# Mutating a minibinder against a winged helix-turn-helix protein

The surface covered by the binder combined a nonpolar patch, built around a tryptophan and an isoleucine, with a rim of acidic side chains. It belonged to a winged helix-turn-helix domain-containing protein from Halorutilus salinus. All structures here were computer models, and all effects on binding were predicted from them rather than measured.

Target sequence: MSEAETKGDTEPYAEDSVLTAVFGNHAEPKILAALLSEPDQDMNVTRIAELAGVSRKTVYEHLDRFVELGLVEQPREVAGSKMYVIDTEDDAAEKLADFEWGMIDRVAELRE

Starting binder, 88 residues: SREERTARRILRRISPRHALRLALFVARRLASEEELAEPIRLIAGDDEPRSKAGPEEAKRRREDRLVRAHMQLRRRIDRKRRERRAAQ

Co-folded model of the target and the binder:
């Protein structure tokens, strides 16, 4: 029986992020939170969708804009798949992470 | 300590995964690889001895380890931010 594949985690990682706590459970903060959570590992769209807790279609709808804005690096192809990663050298990406860091204590307090 | 209580609150209410990955993201632009080596090791847990003490003790040991990692990362971030402000 090849259905030994786990269902995986029942909670998408983006739902617990500081960005979604501040801006709501919308596609854009979810996708950005997923990308910021894996800054050292480029990911295909399927993996980004899993972490963000949104459909692959939804990731496609927003991802090109993040690339055009410079938040996400121009994708590379690896074995025929486009791979995306947050641009850790970009000033806006750094400031977004600094914003999350500046809010983390406040978000934790609200979740009492 | 106050720092320990703060770190424990964050890890319980935000989650260890998001809080530690965010701290690493921020700290990597401020601190050297040497300064980050121990918090990264603590997050990974590769050196932790295997134990038959049971799941409750294992959970407590992991939580304490991750709290230490977060405290170390927060201290690095706070120190480097003070240095930036002083240099303006």
């Amino acid at each position: 029986m090849s259905e030994a594949e786990t269902k995986g985690d029942t909670e998408p990682y983006a739902e617990d992020s500081v960005l979604t706590a501040v801006f709501g459970n919308h596609a854009e903060p979810k996708i950005l939170a997923a990308l910021l959570s894996e800054p050292d590992q480029d990911m295909n769209v399927t993996r980004i969708a899993e972490l963000a807790g949104v459909s692959r279609k939804t990731v496609y709808e927003h991802l090109d804009r993040f690339v055009e804005l410079g938040l996400v690096e121009q994708p590379r192809e690896v074995a025929g798949s486009k791979m995306y990663v947050i641009d850790t050298e970009d000033d806006a990406a750094e400031k977004l992470a600094d914003f999350e860091w500046g809010m983390i204590d406040r978000v934790a307090e609200l979740r009492e | 300590s106050r720092e320990e209580r703060t770190a424990r609150r964050i890890l319980r209410r935000i989650s260890p995964r998001h809080a530690l990955r965010l701290a690493l993201f921020v700290a990597r632009r401020l601190a050297s690889e040497e300064e980050l080596a121990e918090p990264i090791r603590l997050i990974a847990g590769d050196d932790e001895p295997r134990s038959k003490a049971g799941p409750e003790e294992a959970k407590r040991r992991r939580e304490d380890r991750l709290v230490r990692a977060h405290m170390q990362l927060r201290r690095r971030i706070d120190r480097k931010r003070r240095e930036r402000r002083a240099a303006q």

The binder's second helix lay across target Ala97 and Trp101, its fourth helix also met Trp101, and its first helix and the following loop covered target Ile104. Each candidate carried binder mutations and was compared with the parent, the best design up to that point.

## V26I/R29Y

With V26I/R29Y applied, binding was predicted to stay about the same, and the parent was kept. Binder Ile26 covered target Ala97 and Trp101 as valine had. Binder Tyr29 lost arginine's salt bridge to target Glu94 but kept the hydrogen bond to the Thr88 backbone and leaned against that residue, perhaps compensating.

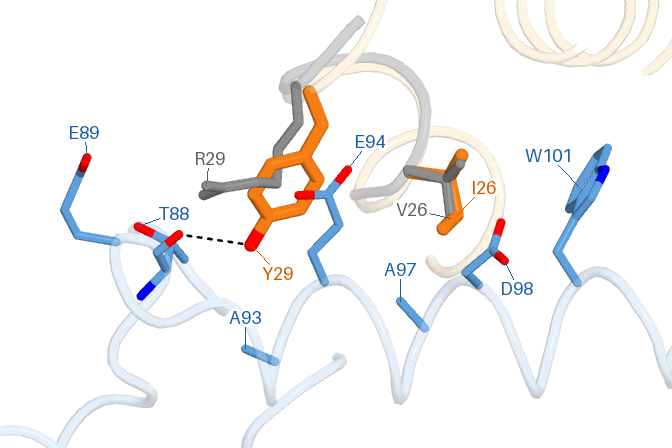
V26I and R29Y near target Thr88, Glu94 and Trp101, with old side chains gray, new ones orange and target residues blue. These views use one predicted model apiece and draw its polar contacts as dashes; some don't hold up in repeat predictions, and the text doesn't count them.

## R21L/R29K

The predicted verdict on R21L/R29K was an impaired binder, which was set aside. Binder Lys29 still bonded to the target's Thr88 backbone and paired with Glu89 instead of Glu94. Binder Leu21 gave up the salt bridge to target Glu38 and only grazed Tyr13 and Ser37. A nonpolar side chain may have suited this polar edge poorly.

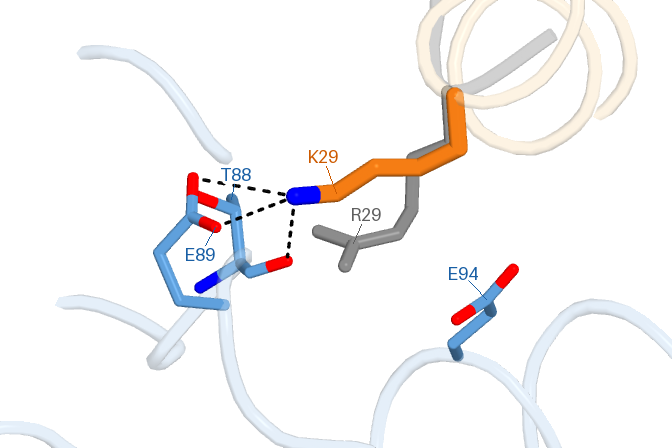
R29K beside target Thr88, Glu89 and Glu94.

## I10V/H18Y

Next to the parent, I10V/H18Y was predicted to bind better, and it became the new parent. Binder Val10 stayed against target Ile104. At binder position 18, tyrosine traded histidine's hydrogen bond to the target's Tyr13 backbone for one to Glu100, and rested on Ser17 and Ser37. Its longer reach plausibly helped, although neither mutation was tested alone.

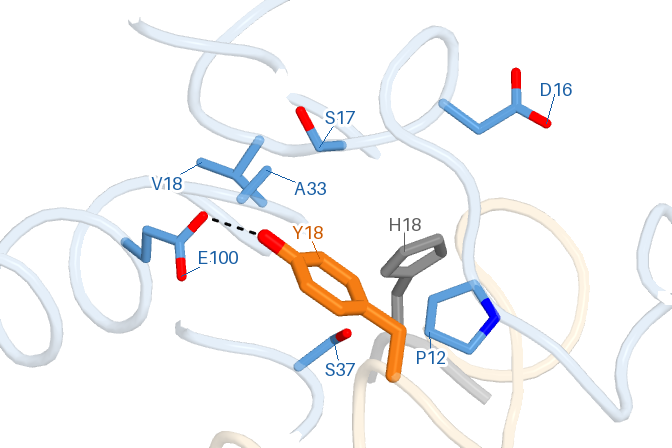
H18Y among target Ser17, Ser37 and Glu100.

## A23V/R29Y

Under A23V/R29Y, predicted affinity fell sharply, so the parent stayed. Binder Val23 still touched target Trp101, but binder Leu22 and Val26 lost their hold on that ring. Since R29Y had been tolerated earlier, the likelier cause was the branched valine crowding the tryptophan.

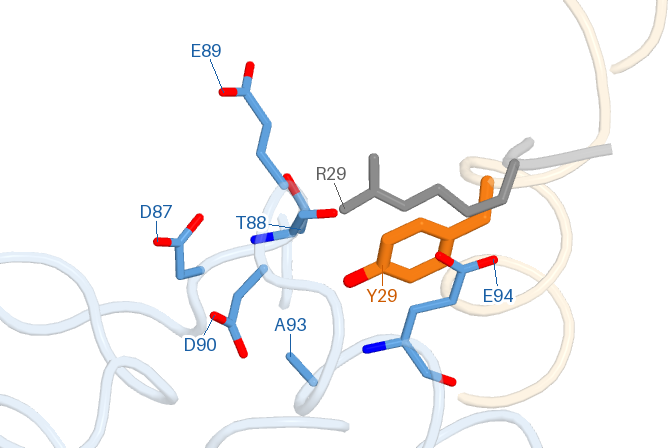
R29Y beside target Thr88, Glu89 and Glu94.

## R17P/R21Y/R28P/R62M

With R17P/R21Y/R28P/R62M applied, predicted binding was greatly reduced, and the candidate was dropped. It could not be placed reliably on the target. In the parent, binder Arg17, Arg21 and Arg28 had paired with target Glu11, Glu38 and Asp40, while Arg62 made no stable contact. Besides removing charges, the prolines may have distorted the second helix.

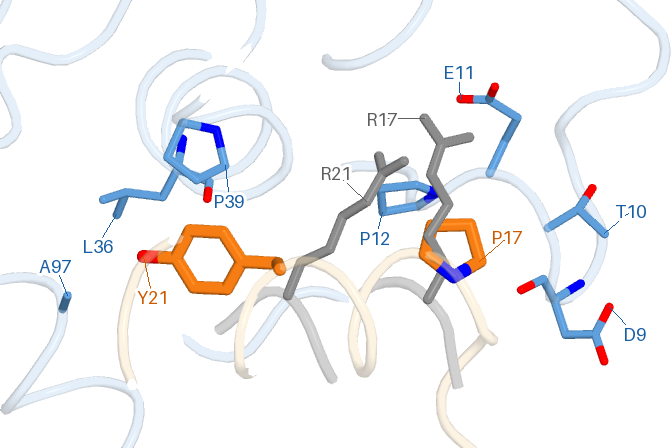
R17P and R21Y overlaid on the parent's pose, near target Glu11, Pro12 and Pro39.

## R17W/F25L/R74W/R81Y

The verdict on R17W/F25L/R74W/R81Y was a severely impaired binder by prediction, and the parent remained. No dependable complex emerged. The mutations removed binder arginines that had paired with target Glu11, Glu38, Asp105 and Asp98, along with the ring covering target Leu36 and Pro39. Their separate costs were unknown.

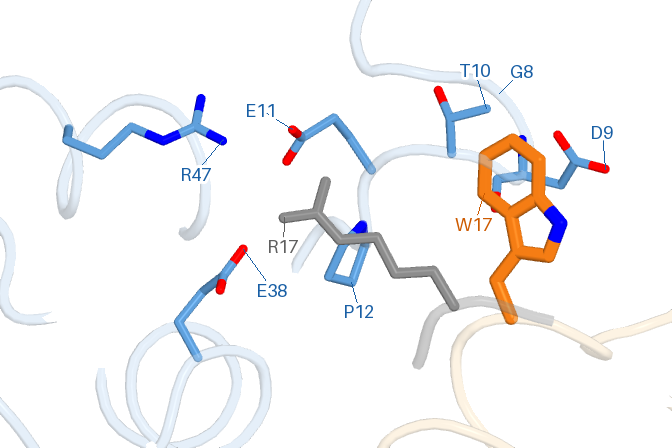
R17W overlaid on the parent's pose, near target Glu11, Glu38 and Arg47.

## V10I/R17Q

Compared with the parent, V10I/R17Q was expected to bind worse and was discarded. The restored binder Ile10 touched target Ile104 and Asp105. Binder Gln17 hydrogen-bonded to target Tyr13 and avoided arginine's like-charge encounter with Arg47, but lost the salt bridges to Glu11 and Glu38. Either that exchange or the reversal at position 10 could have been responsible.

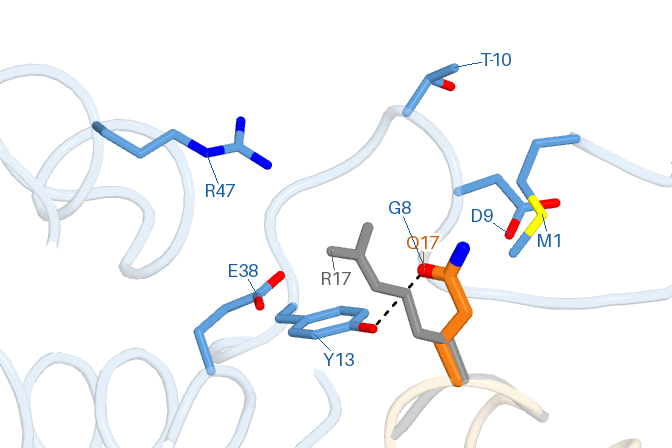
R17Q near target Tyr13, Glu38 and Arg47.

## I14F/R29K/A44E/R76I

Under I14F/R29K/A44E/R76I, predicted affinity rose greatly, and all four mutations passed into the new parent. Binder Phe14 kept isoleucine's contacts with target Ile104 and Val107, left Ala108 and Arg111, and reached Ser17 and Val18, apparently filling a nonpolar recess more fully. Binder Lys29 paired with both target Glu89 and Glu94. Binder positions 44 and 76 made no lasting target contact, but indirect effects could not be excluded.

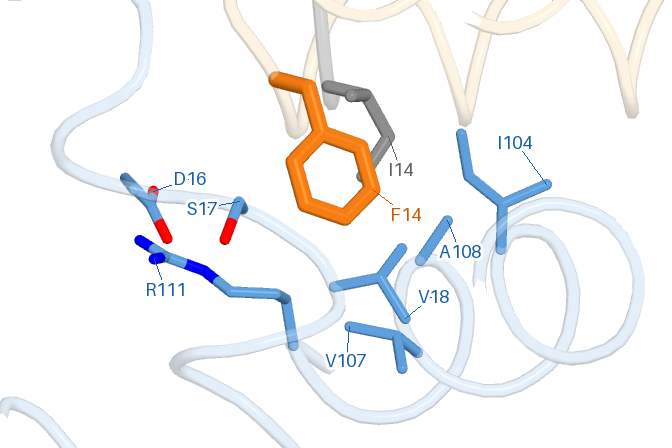
I14F among target Ser17, Val18, Ile104 and Val107.

## F14I/K29R/H70Y/R79E

With F14I/K29R/H70Y/R79E applied, binding was presumably reduced, and the parent stood. Binder Ile14 withdrew from target Ser17 and Val18, and binder Arg29 lacked lysine's pairing with target Glu89. Binder Tyr70 met target Trp101 as histidine had, while position 79 remained outside the interface. The loss supported a role for Phe14 or Lys29 without separating them.

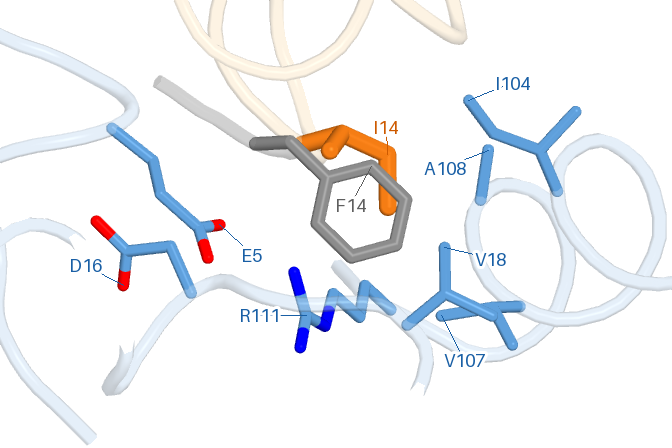
F14I near target Val18, Ile104, Val107 and Ala108.

## R21E/K29Q

The predicted verdict on R21E/K29Q was a roughly equivalent binder, leaving the parent in place. Binder Glu21 still touched target Ser37 but no longer paired with Glu38. Binder Gln29 merely rested on target Glu94, without lysine's salt bridges or its bond to Thr88. These peripheral links seemed dispensable, perhaps because water competes for exposed charges.

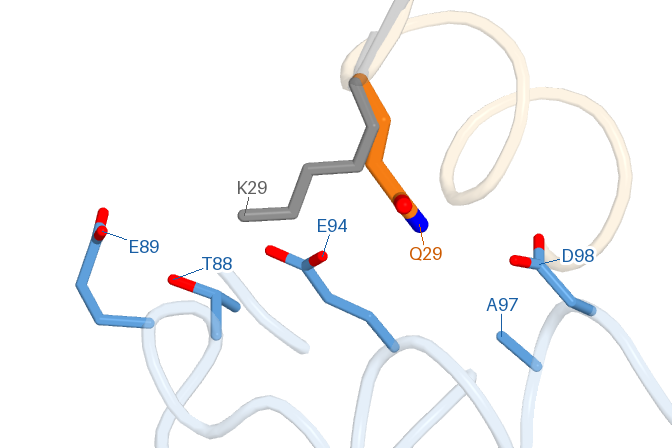
K29Q beside target Thr88, Glu89 and Glu94.

## T6K/R13K/L22R/R74N

Next to the parent, T6K/R13K/L22R/R74N was modelled as binding far worse and was not kept. Binder Lys6 gained a salt bridge to target Asp105 as Asn74 lost one, and binder Lys13 lacked the pairing with target Asp16. Binder Arg22 left target Ala97 and Trp101 for Leu36 and Glu100. Its new polar bonds probably could not replace leucine's nonpolar fit.

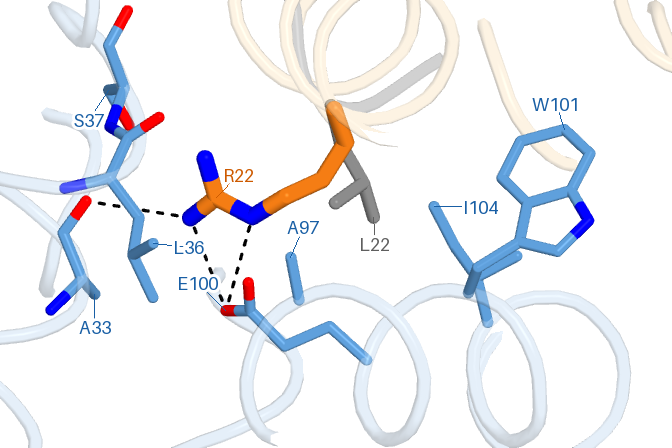
L22R among target Leu36, Ala97, Glu100 and Trp101.

## R17Y/A19L/R21A/L22F

Under R17Y/A19L/R21A/L22F, computed affinity dropped steeply, and the parent was retained. The binding position was too uncertain to assign contacts. Binder Arg17 and Arg21 had both paired with target Glu38, Ala19 had brushed target Ile104, and Leu22 had lain against Trp101. Lost charge and added central bulk were both plausible causes.

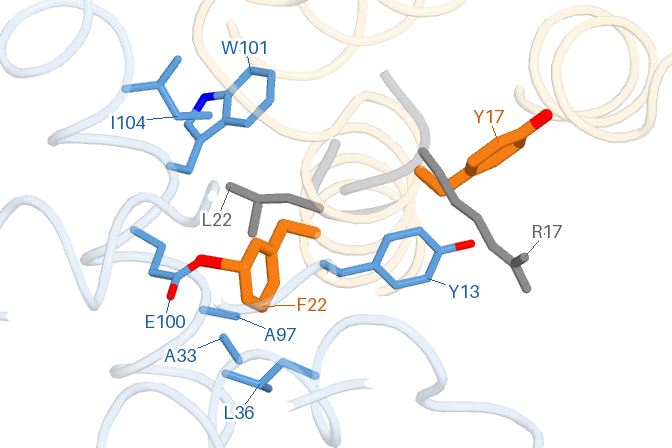
L22F and R17Y with target Tyr13, Glu100 and Trp101.

## Y18V/V26W

With Y18V/V26W applied, expected binding was much reduced, so neither mutation was kept. Valine at binder position 18 touched only target Tyr13, losing the hydrogen bonds to Glu100 and the target's Val18 backbone. Binder Trp26 extended to target Glu94 and Asp98, but binder Leu22 came off target Ala97, suggesting that the large ring disturbed the neighboring fit.

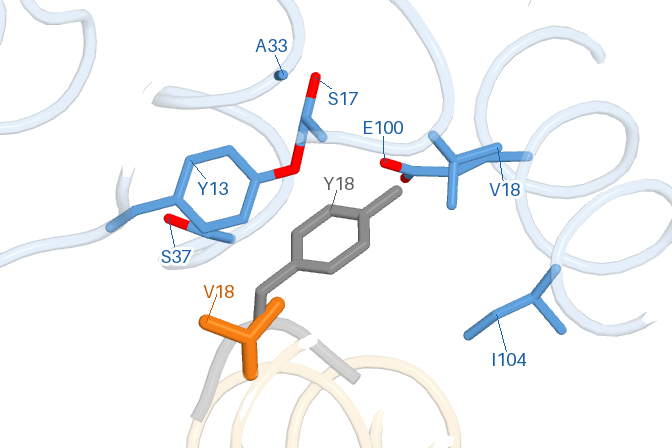
Y18V near target Tyr13, Ser17 and Glu100.

## A23V/K29M

The computed verdict on A23V/K29M was a strongly impaired binder, and the parent stayed. Binder Met29 kept only a contact with target Glu94, much like the tolerated glutamine. With Val23 against target Trp101, binder Leu22 again lost that ring, strengthening the inference that position 23 had room for little beyond alanine.

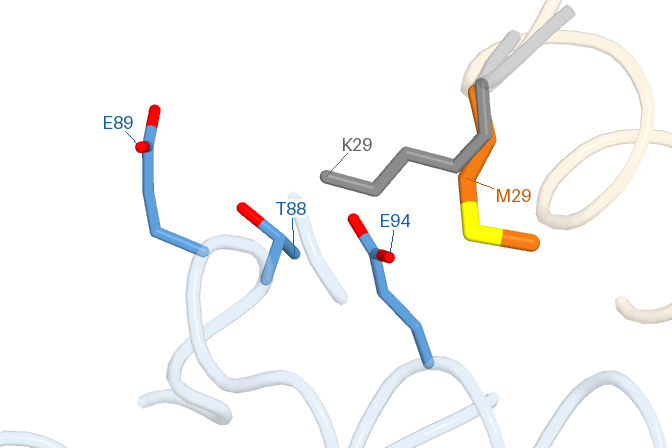
K29M beside target Thr88, Glu89 and Glu94.

## R9I/L22Q/V26A/R74E

Relative to the parent, R9I/L22Q/V26A/R74E was predicted to bind worse and was set aside. Binder Ile9 preserved contacts with target Ala108 and Glu109. Binder Gln22 hydrogen-bonded to target Ser37 but left Ala97 and Trp101, and binder Ala26 also lost Ala97. Binder Glu74 could not pair with target Asp105. Thinner nonpolar coverage and the charge reversal may both have contributed.

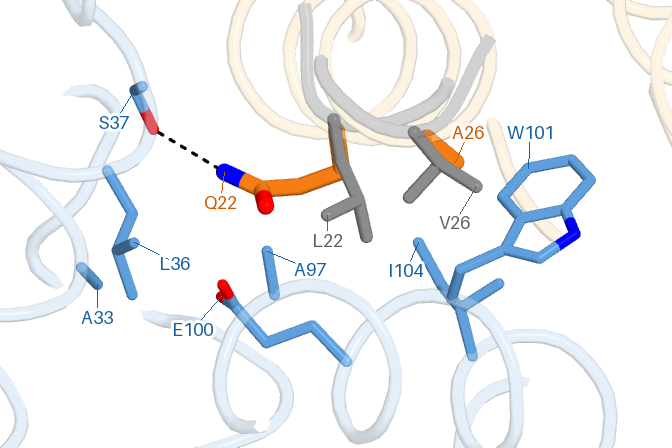
L22Q and V26A around target Ser37, Ala97 and Trp101.

## Y18D/L22S/F25I/V26L

Under Y18D/L22S/F25I/V26L, predicted affinity went far down, leaving the parent unchanged. Binder Asp18 hardly reached the target, and binder Ser22 offered only a hydrogen bond to target Glu100. Binder Ile25 lost target Leu36, while binder Leu26 added Asp98. Shrinking several central side chains probably left the interface underfilled.

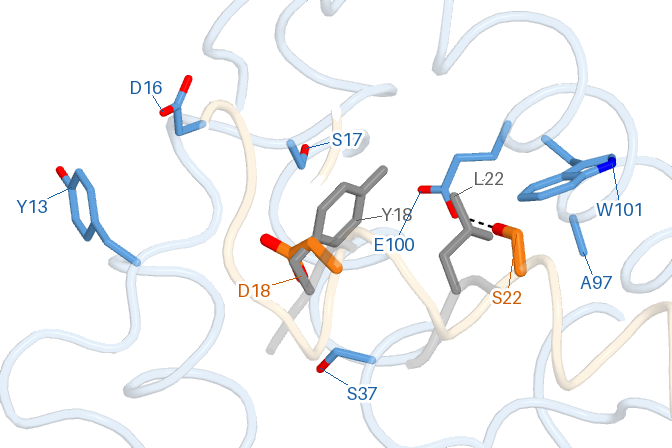
Y18D and L22S near target Ser17, Glu100 and Trp101.

## F14M/L22R/A23I/R74K

With F14M/L22R/A23I/R74K applied, binding was presumably much weaker, and the candidate was discarded. No trustworthy pose was found. The mutations removed the binder ring against target Val18 and Ile104 and altered the side chains around target Trp101. Charge at position 22 and branching at 23 had both accompanied earlier losses, but neither was isolated here.

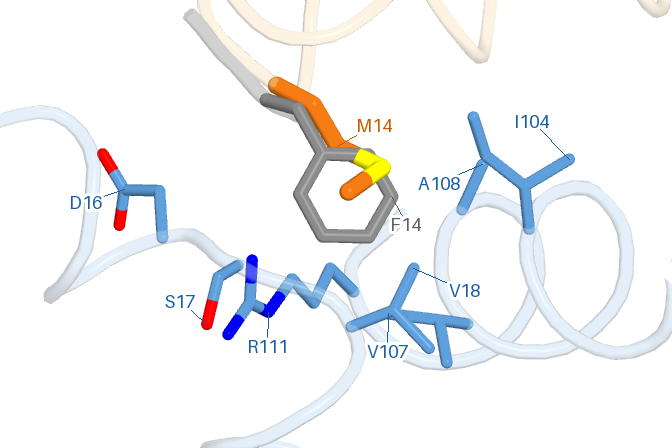
F14M near target Val18, Ile104 and Val107.

## L22F/R81H

The predicted verdict on L22F/R81H was a greatly impaired binder, and the parent held. Binder Phe22 touched target Ala97, Glu100 and Trp101 just as leucine had, so its contacts revealed no problem, though a rigid ring may have fitted less well. Binder His81 lost the salt bridge to target Asp98, which could also have mattered.

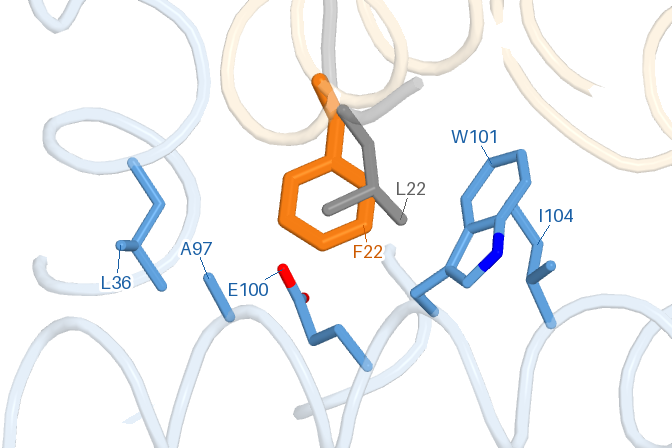
L22F among target Ala97, Glu100 and Trp101.

## The resulting design and the target's preferences

The best design carried I10V/I14F/H18Y/R29K/A44E/R76I. It was predicted to bind far better than the starting binder, through a confidently modelled interface.

Final sequence: SREERTARRVLRRFSPRYALRLALFVARKLASEEELAEPIRLIEGDDEPRSKAGPEEAKRRREDRLVRAHMQLRRIIDRKRRERRAAQ

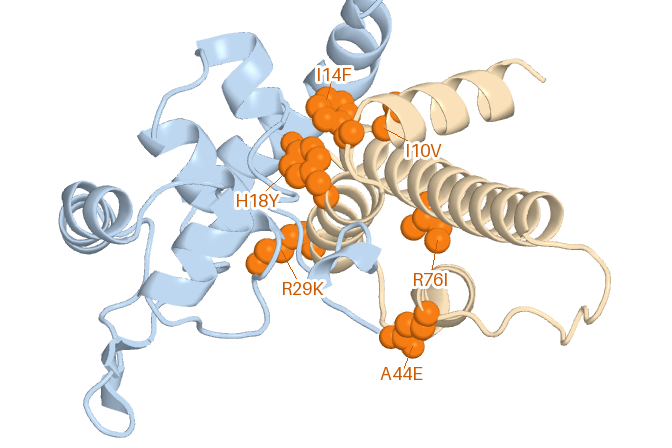
The final complex, with the target pale blue, the binder pale orange and side chains that differ from the start as orange spheres.

The predictions favored a closely fitted nonpolar center around target Ala97 and Trp101: leucine at binder position 22, alanine at 23, phenylalanine at 25 and valine at 26, where isoleucine was also tolerated. Beside it, they favored phenylalanine at binder position 14, reaching target Val18 and Ile104, and tyrosine at 18, hydrogen-bonding to target Glu100. Most of these preferences were inferred from combined mutations.

On the acidic rim, the predictions favored keeping binder Arg17, Arg74 and Arg81, facing target Glu38, Asp105 and Asp98. Binder positions 21 and 29 were more forgiving and accepted glutamate and glutamine together. The changes to avoid were polar or aromatic replacements at 22, branched side chains at 23, small ones at 18, tryptophan at 26 and prolines within the second helix.